Q: What surface does this minibinder cover on its target, a DUF3710 domain-containing protein from Streptomyces?

Target sequence: MSPIAAGGPALFLGDDTPCVALVRPELDVNDPGLRLAAEQAGVTPEEFAGESGVWQVMADRTDGEGRTFELPELTDDEAAVFADELLYALAGAGDAELELADGIIVLSVTRAGDDRVSLSARVVPPAGSEEPGSQTGPLDVELGTLAVAEVREHVVEFHRSVA

Starting binder, 66 residues: MTAREKAEAYASSSEGIGRMLFALFMKQLREKGLLEELSEEEIEARLEVVVAANPEYFEDVDYFPR

Predicted structure:
Amino acid sequence: MSPIAAGGPALFLGDDTPCVALVRPELDVNDPGLRLAAEQAGVTPEEFAGESGVWQVMADRTDGEGRTFELPELTDDEAAVFADELLYALAGAGDAELELADGIIVLSVTRAGDDRVSLSARVVPPAGSEEPGSQTGPLDVELGTLAVAEVREHVVEFHRSVA
Amino acid sequence: MTAREKAEAYASSSEGIGRMLFALFMKQLREKGLLEELSEEEIEARLEVVVAANPEYFEDVDYFPR
């Protein structure tokens, strides 16, 4: 049995921990379980998986607190706009605050010298995205002071993957 | 473990896949207006079929609406 999900666009902000990751796994429309789920939803497997699939968010802090949730309404176009706005902020001399998914993710970009930026994020899992036992509520993540060139390179690659 | 490895492991895990299937199922019902048209019991019945076909992805979590 092939994995139902593999690969896809991924953006990693921060380090390995702390990190805010935004990923969209590519779904296998030939998977029998996916096909049955589509049937029960009244759509074809291709419509069920959609062009954008399902974006997932993982946020981890160094103290061990984190959030993991899905953003089924988020599109690749919205992710691409966010990436483009982030590239613009990284090129600028000042500070910026960027939003994704109607404020579910808010990223603050602060200059920390000519070639470094300080990133912090607030993630707010959507109402109804929670499962019993899941961590919930807003989370603020300090992502650290990072080299602009390295962040820019990664965001360019991410932008290409969703544009 | 790197952030990429963690994200990939989650997306490939039983929990991650189950949450993706659930999110897509509910999204499609919402887009077709069926969340408003169907009763809670009808939605649960359809979801039970999805869960039964995907037991490895839904073993330990109650996905039914409350």

A: Binder helix 1 lies against the target's strands and the loop carrying Asp16. Helix 2 covers a hydrophobic patch around target Phe48 and Val54, bordered by glutamates, and helix 3 meets the target helix bearing Leu36 and Gln40. All structures and binding effects here are computed predictions, not measurements.

Q: What is the expected binding outcome of Q28K, in helix 2?

A: Probably improved binding, so this candidate becomes the reference, the design that replacements are built on and compared with. Like glutamine, lysine hydrogen-bonds to the target's Glu47 backbone and rests against Phe48, though it gives up Ala41 and Val43. Its positive charge may suit the acidic surroundings.

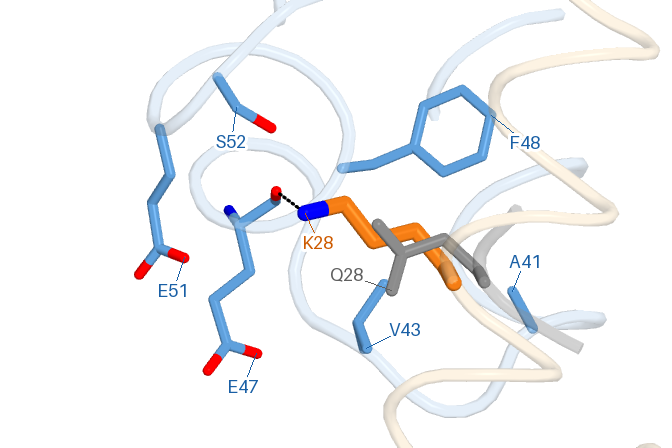
Q28K near target Val43, Glu47 and Phe48, with the old side chain gray, the new one orange and target residues blue. Throughout, dashed lines are the polar contacts of just the one model drawn; the description keeps to bonds found in a majority of the models.

Q: Is the candidate with A3T and L21V going to bind worse?

A: Yes, it is predicted to. In helix 1, Thr3 adds hydrogen bonds to target Asp16 and Asp60, while in helix 2, position 21 trades target Ile4 for Phe48. Binder Lys6 loses its bond to target Thr17, which may offset the gains, but neither replacement can be blamed alone.

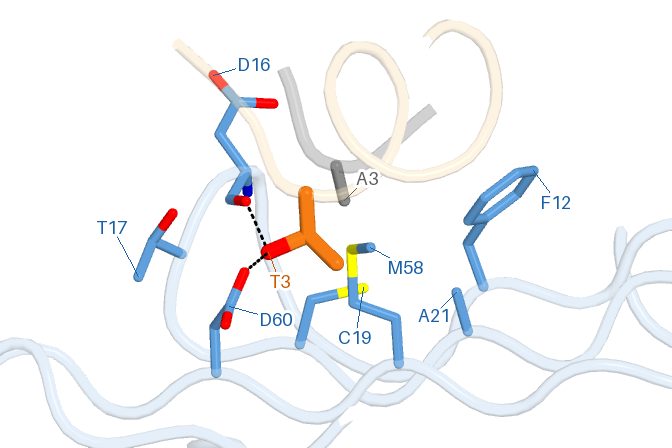
A3T beside target Asp16, Cys19, Met58 and Asp60.

Q: Is R46T, in helix 3, likely to gain or lose affinity?

A: Likely to lose it. Arg46 lies against target Gln40 and hydrogen-bonds to its backbone. Threonine only grazes that residue, presumably being too short to make the bond.

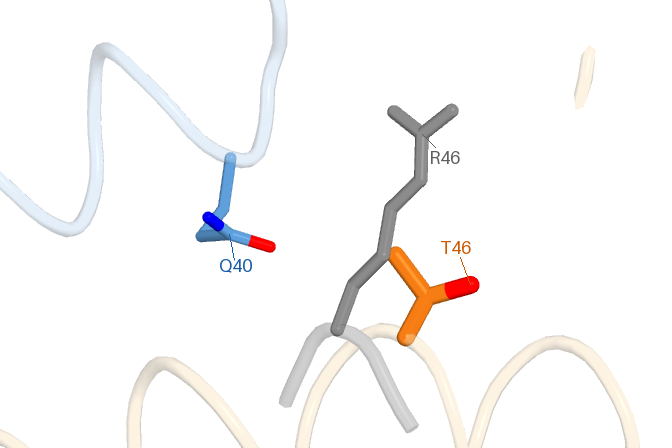
R46T beside target Gln40.

Q: Would F25Y with R46V make a stronger or a weaker candidate?

A: Weaker, the predictions suggest. In helix 2, Tyr25 keeps phenylalanine's contacts with target Gln40 and Ala41 but loses Phe48. Val46 has no lasting hold on the target, so the missing arginine could explain the decline without tyrosine being harmful.

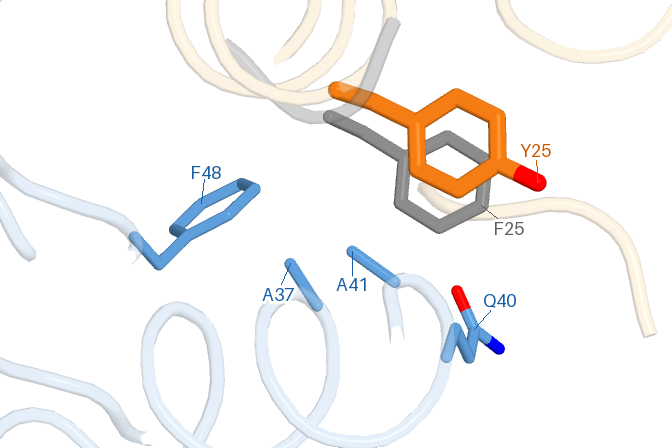
F25Y among target Ala37, Gln40, Ala41 and Phe48.

Q: Does binding rise after R46Q and V49Y, both in helix 3?

A: No, modelled binding falls. Gln46 loses the backbone bond to target Gln40. Tyr49 still meets the target at Gln40 but, despite its bulk, drops valine's contact with Leu36.

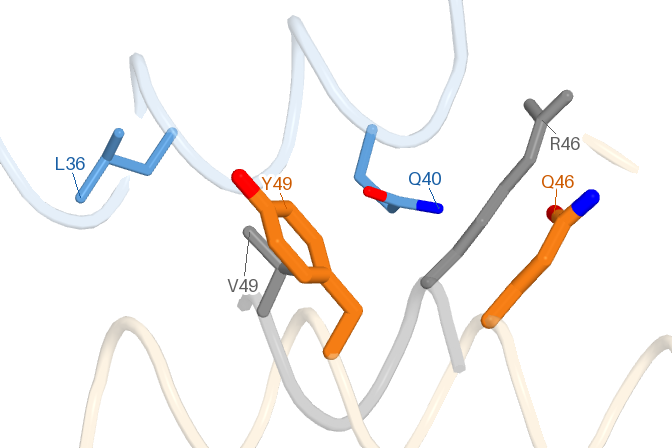
V49Y and R46Q beside target Leu36 and Gln40.

Q: Does D60N show enhanced affinity over the reference?

A: No, predicted affinity is comparable, and it is not kept. This binder loop position makes no steady target contact as either residue, which may be why removing its charge matters little.

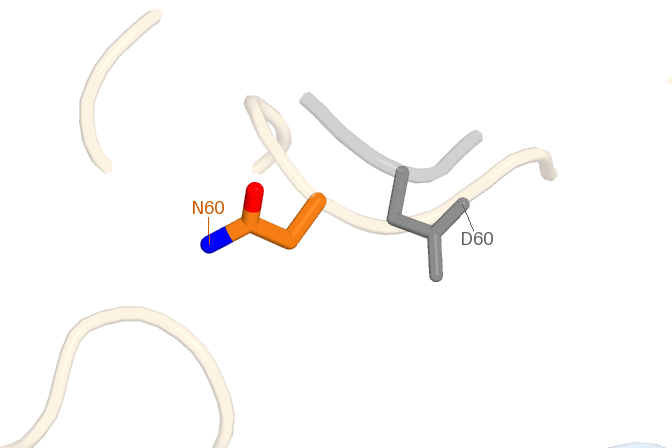
D60N, with no target residue close enough to draw.

Q: What outcome is expected from A3K with F25M?

A: Probably unchanged binding, so the reference stays. Lys3 reaches beyond alanine to target Phe12, Asp15 and the Gly14 backbone. Met25 keeps target Phe48 but exchanges Gln40 and Ala41 for Ala37. The effects may cancel, or both may be small.

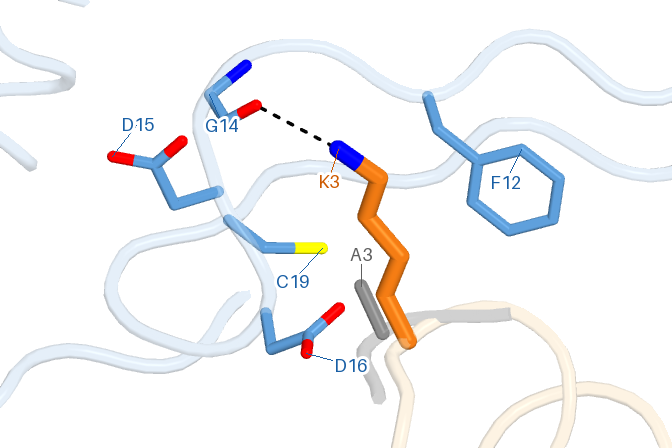
A3K beside target Phe12, Gly14, Asp15 and Asp16.

Q: Is L24H with R46I going to bind the target worse?

A: Yes, worse, by prediction. In helix 2, His24 keeps target Phe48 and Val54, loses Gly53 and adds Leu27 and Ala49, placing a polar ring in a greasy patch. Ile46 touches target Gln40 but lacks arginine's hydrogen bond. Either change could be costly.

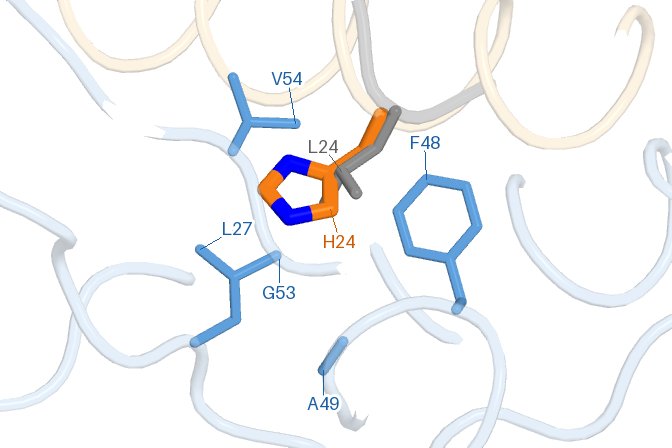
L24H among target Leu27, Phe48, Ala49 and Val54.

Q: Is V49S likely to gain or lose affinity?

A: Likely neither; predicted affinity holds, and valine stays. Serine keeps the contact with target Gln40 and loses Leu36, suggesting that position 49 gains little from touching that leucine.

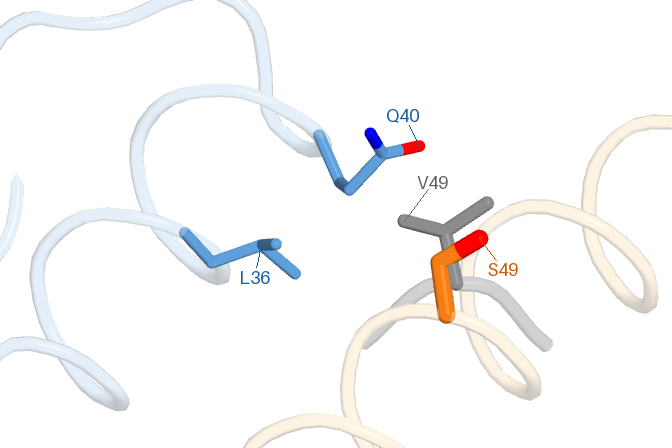
V49S beside target Leu36 and Gln40.

Q: Would E31R with K32R, in helix 2, be a stronger or a weaker candidate?

A: Stronger, it seems from the predictions, and both join Lys28 in the reference. Glu31 has no steady partner, whereas Arg31 forms a salt bridge with target Glu73. Arg32 retains lysine's contact with target Val43 and adds a hydrogen bond to the Gly42 backbone. Better charge matching and the added bond are both plausible contributors.

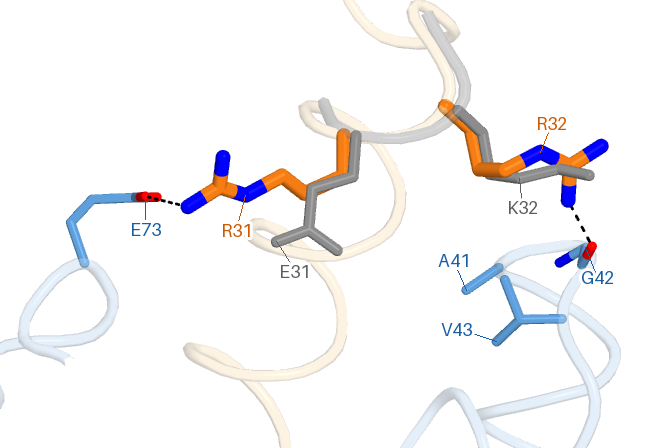
K32R and E31R near target Gly42, Val43 and Glu73.

Q: Does binding rise after K27R, in the same helix?

A: No, it is predicted to fall. Both side chains bond to the backbones of target Gly53 and Pro72 and lean on that proline. Binder Arg30 loses its contact with target Glu73, but the contacts at position 27 itself do not explain the result.

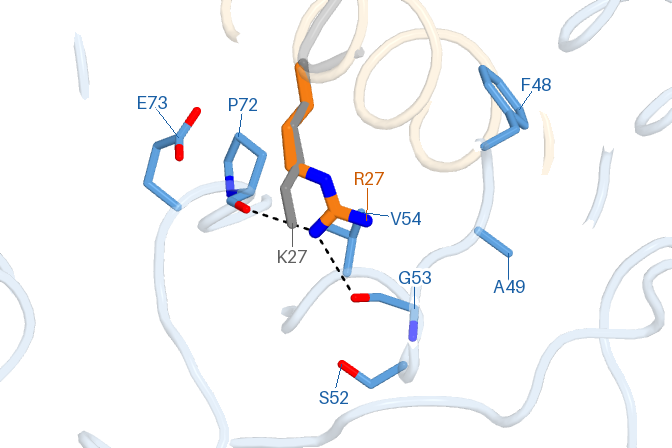
K27R near target Gly53, Pro72 and Glu73.

Q: Does K6V with R46Q show enhanced affinity over the reference?

A: No, computed affinity is greatly diminished. Lys6, in helix 1, bonds to the target's Asp16 backbone and Thr17 and forms a salt bridge with its Asp60. Valine loses all this and merely brushes target Met58, while Gln46 again gives up the bond to target Gln40. Removing polar anchors from separate helices may explain the size of the drop.

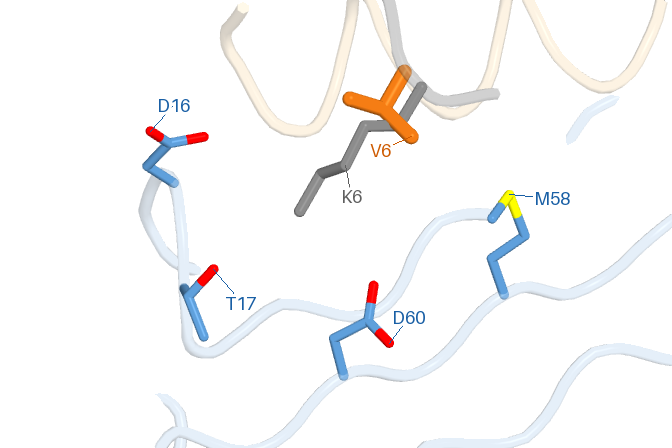
K6V near target Asp16, Thr17, Met58 and Asp60.

Q: What is the expected binding outcome of L24V?

A: Probably diminished binding. Leu24 spans target Leu27, Phe48, Gly53 and Val54, of which valine reaches only Phe48 and Val54. The shorter side chain seems to underfill the patch.

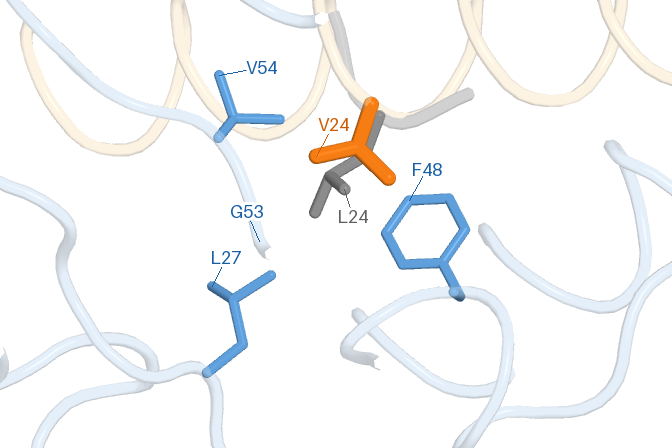
L24V among target Leu27, Phe48, Gly53 and Val54.

Q: Is K28H with P65I going to bind worse?

A: No, it is predicted to bind better, and both replacements enter the reference. His28 preserves lysine's contacts with target Val43, Glu47 and Phe48 and adds a hydrogen bond to the Phe48 backbone. Position 65, in helix 4, has no stable target contact before or after, though nearby binder Tyr63 now meets target Pro132. Either replacement could be responsible.

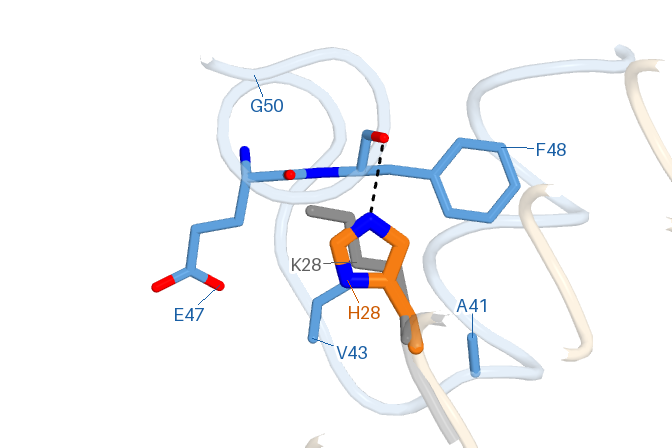
K28H beside target Val43, Glu47 and Phe48.

Q: Is L29V with Y57M likely to gain or lose affinity?

A: It is expected to lose affinity. Leu29, in helix 2, rests on target Ala41, and Tyr57, in a binder loop, on target Pro3. Neither new residue keeps a steady contact, so lost packing is a plausible cause.

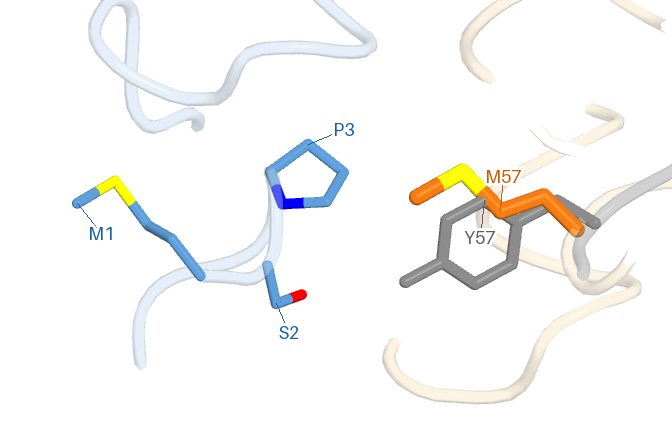
Y57M near target Met1, Ser2 and Pro3.

Q: Would G16N with Y57N be a stronger or a weaker candidate?

A: Far weaker, according to the predictions. In helix 2, Asn16 gains a hydrogen bond to target Gln56, which glycine hardly reaches, but Asn57 loses tyrosine's contact with target Pro3. Losing the ring may hurt, as may crowding where glycine sits; the contacts alone do not explain so large a fall.

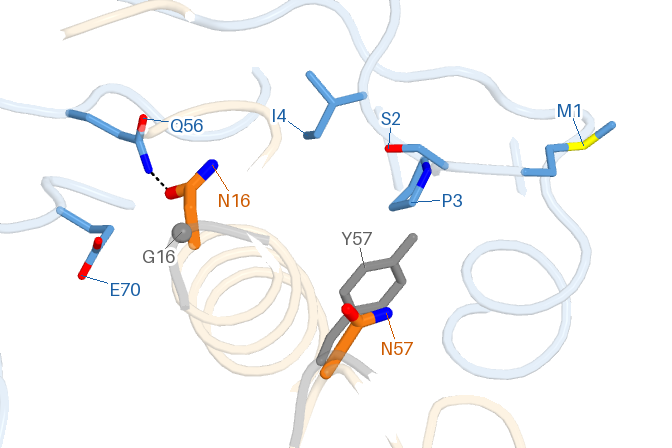
G16N and Y57N with target Pro3, Ile4, Gln56 and Glu70.

Q: Which design is best overall?

A: The one carrying Q28H, E31R, K32R and P65I. It is predicted to bind far better than the starting design, and its interface is modelled with confidence.

Final sequence: MTAREKAEAYASSSEGIGRMLFALFMKHLRRRGLLEELSEEEIEARLEVVVAANPEYFEDVDYFIR

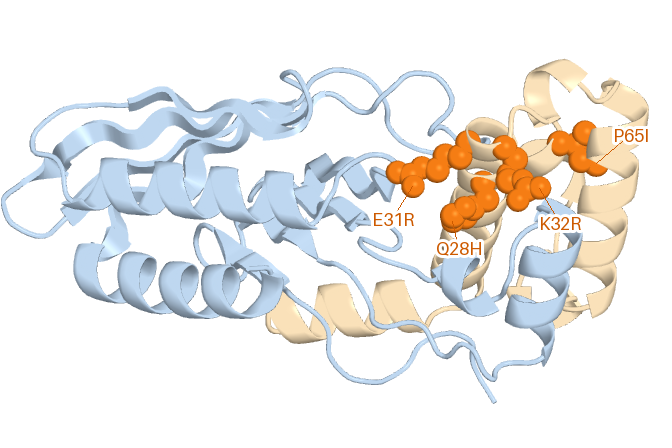
The final complex, with the target pale blue, the binder pale orange and the side chains at Q28H, E31R, K32R and P65I as orange spheres.

Q: What does this target want from a binder?

A: The predictions favor a hydrophobic center surrounded by polar side chains that reach the target's backbone and acidic groups. In the center, binder Leu24 covers target Phe48 and Val54 and fares better than valine. Leu29 and Tyr57 supply further binder packing that looks worth keeping, although the evidence comes from paired replacements.

Around the center, they favor binder Lys6 by target Asp16, Thr17 and Asp60, binder Lys27 by target Gly53 and Pro72, and binder Arg46 on target Gln40. Every candidate lacking that arginine fares worse. His28 and Arg32 also bond to the target's backbone, but their benefits appear alongside Ile65 and Arg31, respectively. Positive charge near target Glu73 seems welcome, though in the final design the salt bridge comes from binder Arg30 rather than Arg31.

The binder tolerates serine at position 49 and asparagine at 60. The predictions argue against shortening Leu24 or Arg46, stripping away polar anchors, or assuming that arginine can stand in for Lys27. They also caution against trusting a new hydrogen bond when established contacts are lost in the same candidate.